# Reshaping a nanobody against a PIN domain

Our target is a PIN domain from Gammaproteobacteria: MIDYILDTNICIYVVKKKPITAFSRFSHIPSCHMAISVITYGELLYGANKSQYRHKSLSVLNNFIALTQVIQIDKNVAKHYGEIKADLSKKGQIISDNDLWIAAHVRSLDATLVSNNLKEFERVQGLKTENWVE

Our starting binder is a nanobody of 120 residues: QVQLQESGGGLVQAGGSLRLSCAASGSTGSIYYAGWYRQAPGKQRELVAAINVLDMTAYANSVKGRFTISRDNAANTVYLQMNSLKPEDTAVYYCNVALRITRSTTEDYWGQGTQVTVSS

Backbone model:
């Protein structure tokens, strides 16, 4: 059962080990209980491919992925996406498309989104959140 | 019944070295995560070094370059090599070990602590 889904920034903090406590929280949890959205994986791949040390950055990303898993988006996630987007649109509240897909993905699995930027995600009804960087 | 046996603490002069050991016994589980924490009088416990199942390591800034964490899977033992010790390293040191019991389950254990005292 997937308990935690990490956003892009949290993955970077874990990989960089700053703060060390983010690395510790990540490293305590068995890989079968953690995941990242394919959306997050795409963002991490973009960052690695743009790095002046591309090969090293991809290697680091592969090691990180070995301790978690990448989950794909399906029709149920799209259902949550449509509901969240319509709800936020009625309230005049907008979040970025990538964050919207990530929120939908996390909520569809009844998992907890781990993020250090909770202001945007607080707008999403029924989304559980934690901050591992405080 | 799992037990963590800590050893290697003691009194040392500034600039000296100590090697802490933390051995897990009483379980067929393997080390999934280990960390060394320390607590000085009047201060909160702080994580100073950590190692995971892939031997990735992390260190607090105050010890980086001086301390090295390692593990021996065959012995279910974690080590902290502490070099160039300073009086501010004086603290009770605790090992924290998460043992992998099943594919999806880890169990978390704490040592009783070992005193490290660095005299000037």
């Amino acid at each position: 059962m997937i308990d935690y889904i990490l956003d892009t920034n949290i993955c970077i903090y874990v990989v960089k080990k700053k703060p060390i406590t983010a690395f510790s929280r990540f490293s305590h949890i068995p890989s079968c209980h953690m995941a990242i959205s394919v959306i997050t994986y795409g963002e991490l791949l973009y960052g690695a491919n743009k790095s002046q040390y591309r090969h090293k950055s991809l290697s680091v990303l592969n090691n990180f992925i070995a301790l978690t898993q990448v989950i794909q988006i399906d029709k149920n996630v799209a259902k949550h996406y449509g509901e969240i987007k319509a709800d936020l649109s009625k309230k005049g509240q907008i979040i970025s498309d990538n964050d919207l897909w990530i929120a939908a993905h996390v909520r569809s699995l009844d998992a907890t989104l781990v993020s250090n930027n909770l202001k945007e995600f607080e707008r999403v009804q029924g989304l559980k959140t934690e901050n591992w960087v405080e | 019944q799992v037990q963590l046996q800590e050893s290697g603490g003691g009194l040392v002069q500034a600039g000296g070295s100590l090697r802490l050991s933390c051995a897990a016994s009483g379980s067929t589980g393997s080390i999934y995560y280990a960390g060394w924490y320390r607590q000085a009088p009047g201060k909160q416990r702080e994580l100073v070094a950590a190692i995971n199942v892939l031997d990735m390591t992390a260190y607090a800034n105050s010890v980086k370059g001086r301390f090295t964490i390692s593990r021996d899977n065959a012995a279910n033992t974690v080590y902290l090599q502490m070099n160039s010790l300073k009086p501010e390293d004086t603290a009770v040191y605790y090992c924290n070990v998460a043992l992998r019991i099943t594919r999806s389950t880890t169990e978390d254990y704490w040592g009783q602590g070992t005193q490290v005292t660095v005299s000037s």

Let's look at the site, which is mostly helical. The target offers a hydrophobic patch around I20, F23, F64 and L67, and a more polar stretch running from S24 and S27 through H28 to H33. The binder's CDR2 loop and nearby framework face the patch, while CDR1 and CDR3 meet the polar stretch. Numbering is sequential along each chain and follows no antibody scheme.

Every structure and binding effect here is inferred by computation, and none is measured. In each round, a script makes one or two replacements in the running best, and we compare the variant with that design.

## Round 1: Y to F at position 32

We begin in CDR1, where Y32 rests against the target's P30 and hydrogen-bonds to the backbone of its S31. Phenylalanine keeps the ring and drops the hydroxyl.

On a quick pass, this seems to hurt predicted binding badly, so we keep the starting design. The variant has no reliable pose to inspect. Perhaps a ring here needs a polar group to hold it against the target's backbone.

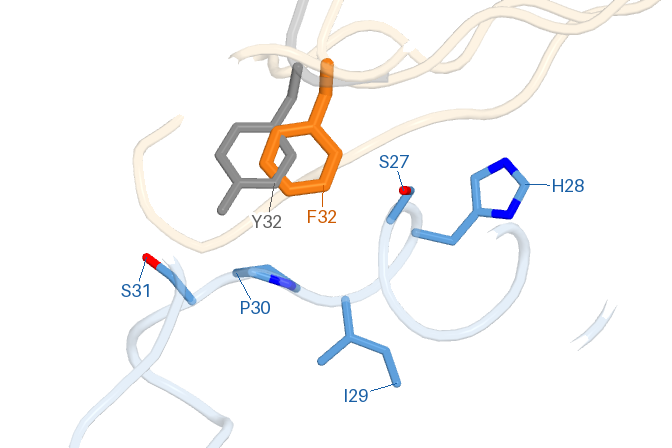
Y to F at position 32 beside target residues S27 to S31, with the old side chain in gray, the new one in orange and the target's residues in blue. Dashes in these pictures mark polar contacts in a single prediction; the text goes by what most predictions agree on, which may be fewer bonds.

## Round 2: Y to P at position 32, R to L at position 103

Now proline replaces Y32, the partner of the target's P30 and S31. In CDR3, leucine replaces R103, which only grazes the target's P30 and C32.

With both present, predicted binding appears greatly diminished, and neither is kept. The binder cannot be placed with confidence. Proline may distort CDR1, but we cannot separate that from the change in CDR3.

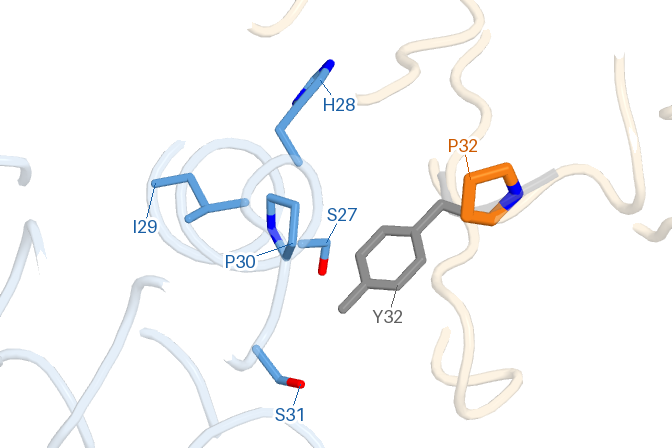
Y to P at position 32, overlaid on the earlier pose, near target residues S27 to S31.

## Round 3: Y to F at position 33, S to F at position 104

The binder's Y33 lies against the target's S24, S27 and H28 and hydrogen-bonds to S24. Its S104 makes a backbone hydrogen bond to the target's H33. Both become phenylalanine.

Once they do, the modelled interaction weakens sharply, and we set the pair aside. No dependable pose emerges. The missing hydroxyl at 33 could be responsible, as could the added bulk at 104.

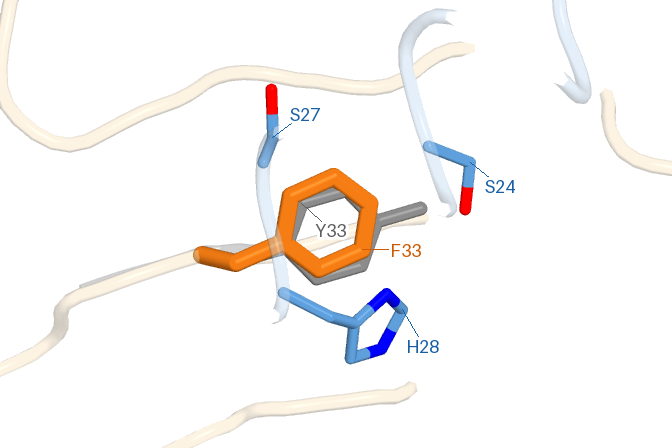
Y to F at position 33, overlaid on the earlier pose, with the target's S24, S27 and H28.

## Round 4: L to F at position 54, D to G at position 108

In CDR2, L54 touches the target's L67, and in CDR3, D108 hydrogen-bonds to the target's H28. The first gains a ring and the second loses its side chain.

At first glance, the pair seems very damaging to predicted binding, so the running best stands. Without a trustworthy pose, we can only suggest crowding at 54 or a CDR3 loosened by glycine.

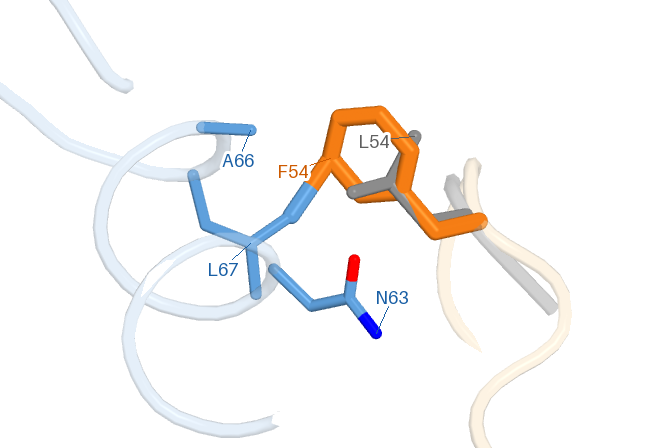
L to F at position 54, with the target's N63, A66 and L67.

## Round 5: Y to Q at position 32, R to E at position 103

Glutamine puts a flexible amide where Y32 meets the target's P30 and S31. Glutamate reverses the charge of R103, at the fringe of the target's P30 and C32.

In their presence, computed binding appears much reduced, and the pair is dropped. There are no reliable contacts to explain why, and the cost could come from either replacement or their combination.

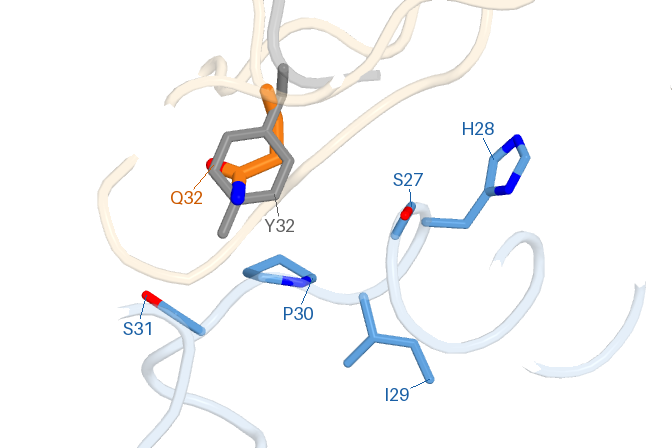
Y to Q at position 32, with target residues S27 to S31.

## Round 6: Y to I at position 33

This time Y33 changes alone. Its contacts with the target's S24, S27 and H28 are left to a shorter, branched hydrocarbon.

Once isoleucine is introduced, the predicted interaction weakens greatly, so tyrosine stays. The pose is uncertain, but hydrophobicity alone seems insufficient here. Isoleucine has neither a flat ring nor a hydroxyl to offer these polar neighbors.

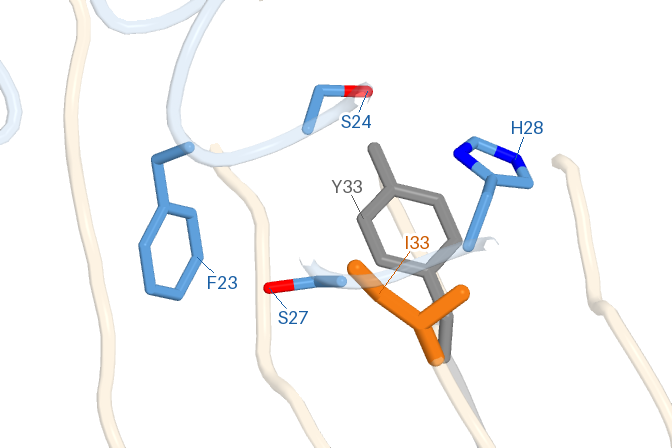
Y to I at position 33, overlaid on the earlier pose, with the target's F23, S24, S27 and H28.

## Round 7: Y to F at position 33, A to G at position 58

Here we have two small subtractions. Y33, hydrogen-bonded to the target's S24, loses its hydroxyl. A58, tucked among the target's K17, I20 and F23, loses its methyl.

A quick look suggests a large loss of predicted binding, and we keep neither. No pose is convincing. Every variant lacking the hydroxyl at 33 has fared poorly, which hints that it matters, although none removes only that group.

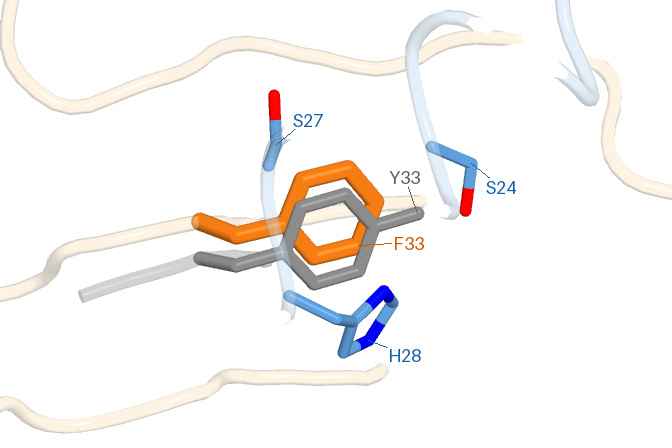
Y to F at position 33, with the target's S24, S27 and H28.

## Round 8: Y to M at position 32

We return to Y32, which sits on the target's P30 and bonds to its S31 backbone. Methionine offers a flexible, largely nonpolar chain.

With methionine present, modelled binding appears severely diminished, and the starting design remains the running best. We get no firm pose. As with phenylalanine, a greasy side chain may be a poor substitute for one that can hydrogen-bond to the target's backbone.

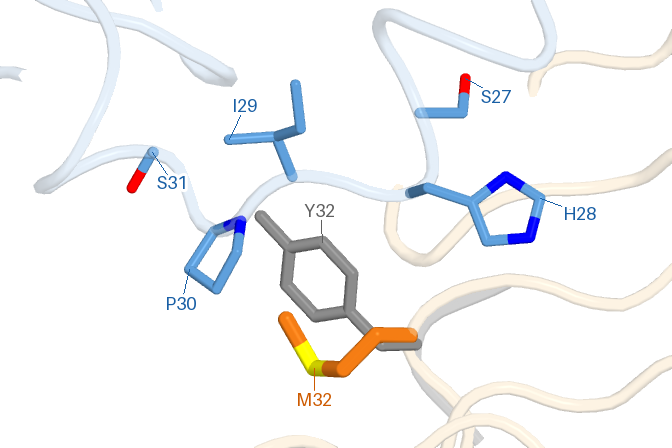
Y to M at position 32, overlaid on the earlier pose, near target residues S27 to S31.

## Round 9: M to Y at position 56, A to V at position 58

Both of these CDR2 residues grow. M56 leans on the target's F23, and A58 touches that same ring along with the target's K17 and I20.

Once the pair is in, the computed interaction becomes far weaker, and we discard it. The geometry is unresolved. Valine may overfill a space suited to alanine, though the tyrosine could also be at fault.

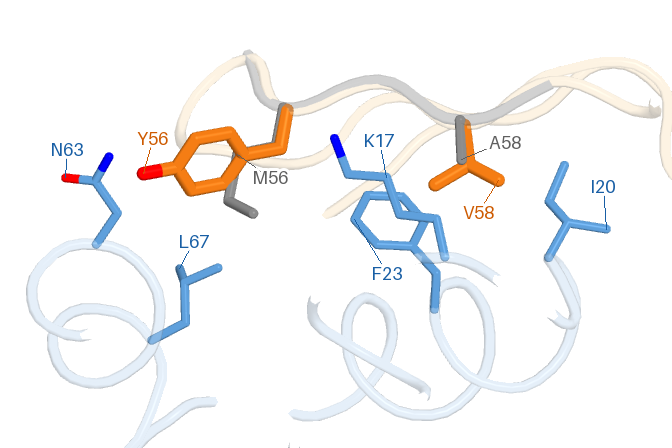
M to Y at position 56 and A to V at position 58, overlaid on the earlier pose, with the target's K17, I20, F23, N63 and L67.

## Round 10: T to I at position 57, S to P at position 104

These binder residues both hydrogen-bond through their backbones, T57 to the target's K17 and S104 to its H33.

On a quick pass, isoleucine and proline seem to cost a great deal of predicted binding, so neither goes forward. No credible pose is available. Proline removes a backbone NH and restricts the loop, which might disturb the bond to H33, but its effect is not isolated.

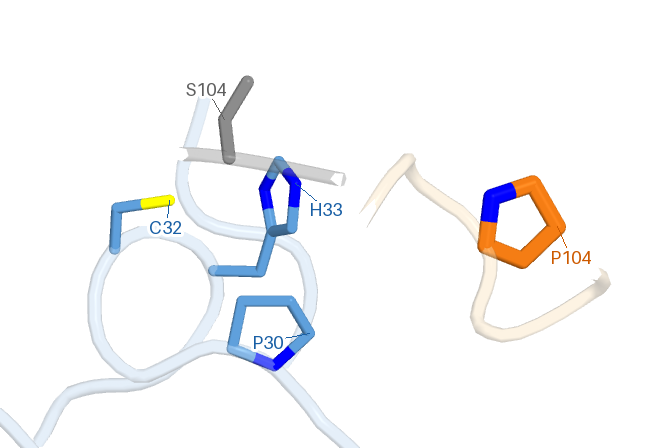
S to P at position 104, overlaid on the earlier pose, with the target's P30, C32 and H33.

## Round 11: N to Q at position 96

At the base of CDR3, N96 hydrogen-bonds to the target's H28. Glutamine carries the same amide on a chain one carbon longer.

In its presence, predicted binding appears enhanced, and this becomes the running best. Q96 keeps the hydrogen bond and also lies against H28. Elsewhere, the binder's Y32 gains contact with the target's I29, while its D108 loses the bond to H28. The extra reach plausibly lets the amide meet the histidine more comfortably.

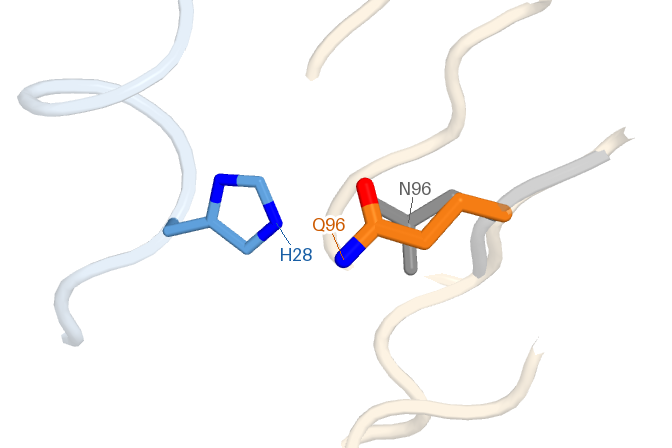
N to Q at position 96, with the target's H28.

## Round 12: N to Q at position 52, L to Y at position 54

In the running best, N52 touches the target's F23 and hydrogen-bonds to its S27, while L54 meets the target's L67. Both side chains now get larger.

Once they are introduced, the modelled interaction weakens drastically, and we return to the round 11 design. The pose is too uncertain to explain this. A longer amide might overshoot S27, or position 54 might tolerate rings poorly, which would also fit round 4.

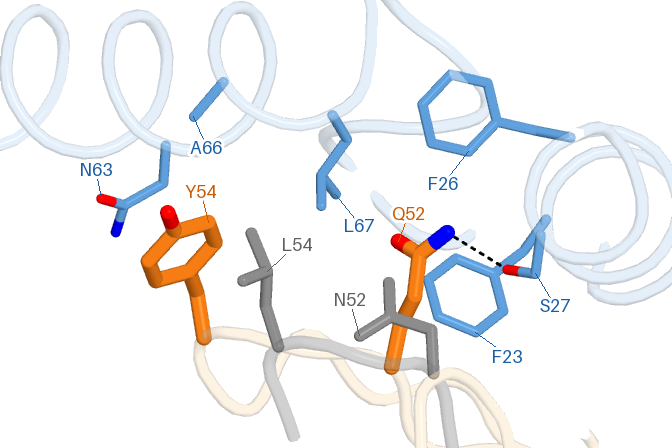
N to Q at position 52 and L to Y at position 54, with target residues including F23, S27 and L67.

## Round 13: L to R at position 54, M to W at position 56

We stay in CDR2. L54, against the target's L67, becomes a long, charged arginine. M56, against the target's F23, becomes tryptophan.

At first glance, the pair seems to help predicted binding, and both join Q96 in the running best. R54 still touches L67, probably through its hydrocarbon stem. W56 keeps F23 and extends to the target's N63, F64 and L67. Broader coverage of the hydrophobic patch is a likely reason, although the gain belongs to the pair.

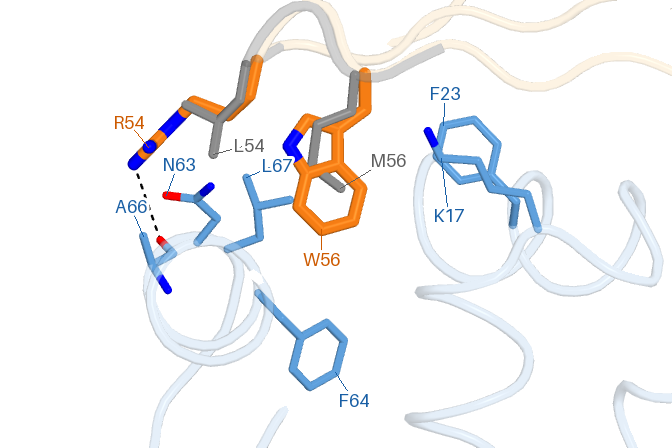
L to R at position 54 and M to W at position 56, with target residues including F23, N63, F64 and L67.

## Round 14: W to Q at position 56

Next, glutamine replaces W56, whose ring spans the target's F23, N63, F64 and L67.

With glutamine there, computed binding appears far poorer, so tryptophan stays. Although we have no reliable pose, this single replacement supports a role for W56. A smaller, polar amide presumably cannot cover the patch as the broad ring does.

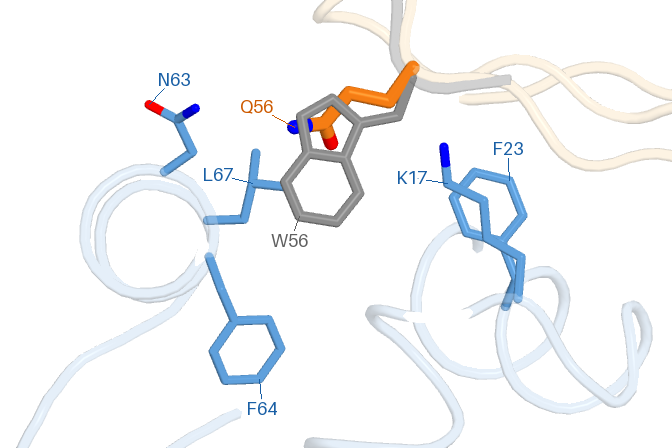
W to Q at position 56, overlaid on the earlier pose, with the target's K17, F23, N63, F64 and L67.

## Round 15: Y to R at position 32, N to K at position 52

Y32 now contacts the target's H28, I29 and P30 and bonds to its S31 backbone. N52 meets the target's F23 and S27. Each receives a long, positively charged side chain.

Once both are in, the predicted interaction weakens steeply, and the running best is unchanged. No clear pose results. Burying charge could be costly, particularly beside F23, but we cannot assign the loss to either position.

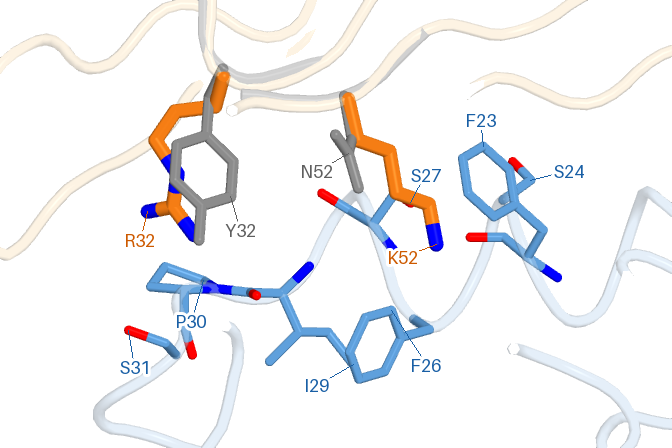
Y to R at position 32 and N to K at position 52, overlaid on the earlier pose, with target residues including F23, S27, P30 and S31.

## Round 16: Y to L at position 33, A to L at position 98

Y33 bonds to the target's S24 and lies along its S27 and H28, while A98 in CDR3 only brushes that histidine. Both become leucine.

A quick look points to much weaker predicted binding, and neither is retained. The contacts cannot be read with confidence. The loss fits the other replacements of Y33, though leucine at 98 may also crowd H28.

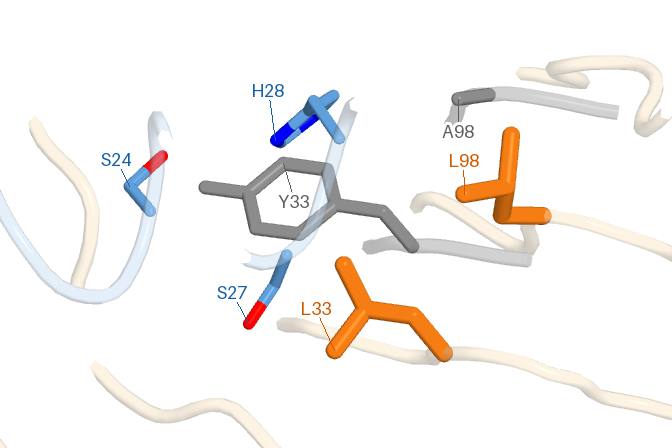
Y to L at position 33 and A to L at position 98, with the target's S24, S27 and H28.

## Round 17: Y to Q at position 32, A to T at position 98

Glutamine replaces Y32, which runs along the target's H28 to P30 and bonds to its S31 backbone. Threonine replaces A98, which scarcely reaches the target's H28.

In their presence, predicted binding appears enhanced, and both enter the running best. Q32 trades the tyrosine's contacts for a hydrogen bond to the backbone of the target's S27. T98 settles against H28, and the binder's T106 now touches the target's P30.

Recall that Q32 fares badly in round 5, with a different partner and background. Its value seems to depend on context, and here CDR3 may compensate for the missing ring. Neither replacement is tested alone.

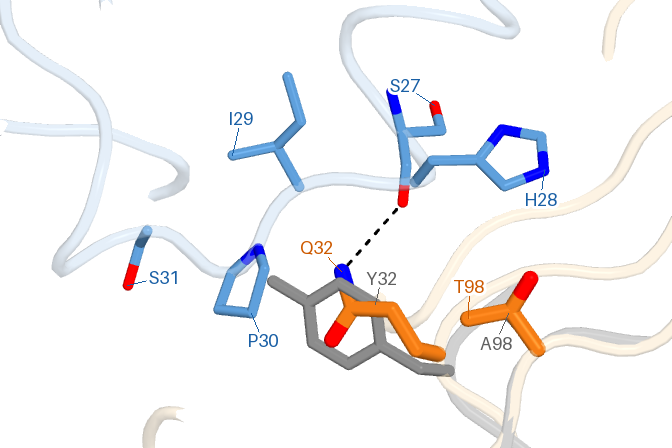
Y to Q at position 32 and A to T at position 98, with target residues S27 to S31.

## The final design and what the target wants

The overall best is the round 17 design: QVQLQESGGGLVQAGGSLRLSCAASGSTGSIQYAGWYRQAPGKQRELVAAINVRDWTAYANSVKGRFTISRDNAANTVYLQMNSLKPEDTAVYYCQVTLRITRSTTEDYWGQGTQVTVSS

It carries Q32, R54, W56, Q96 and T98. It is predicted to bind far better than the start, with moderate confidence in the modelled interface.

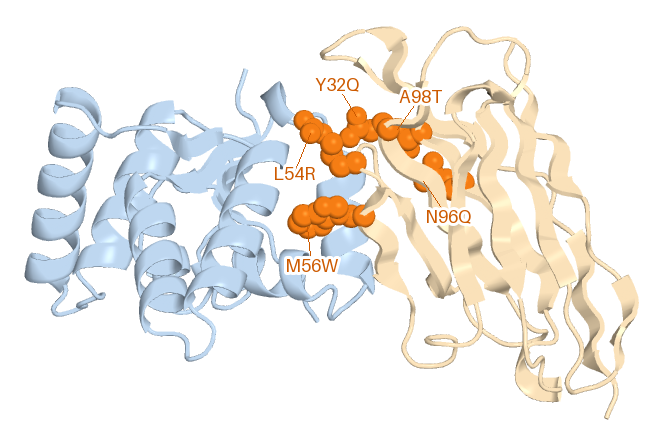
The whole final complex, with the target in pale blue, the binder in pale orange and the side chains that differ from the start as orange spheres.

So what do the predictions favor? On the hydrophobic side, they favor tryptophan at binder position 56, which in the final model reaches the target's V15, F23, N63, F64 and L67. Around it, the binder's small A50 and A58 meet F23, its L47 covers the target's I20, and its N52 bridges F23 and S27. Arginine is accommodated at 54.

On the polar side, they favor tyrosine at 33, bonded to the target's S24, with glutamine at 96 and threonine at 98 engaging the target's H28. Position 32 appears to want a hydrogen bond to the target's backbone, from tyrosine or, in a suitable setting, glutamine. The binder's T57 and S104 hold the target's K17 and H33 through backbone bonds.

The clearest things to avoid are nonpolar replacements at 32, giving up Y33, and exchanging W56 for a small polar residue. Rings at 54, longer residues at 52, changes at 58, and new prolines or glycines in the contact loops also look unfavorable, though that evidence comes only from pairs. Overall, the predictions favor broad aromatic cover around the target's F23 and well-placed, uncharged hydrogen-bonding groups around its S24, S27 and H28.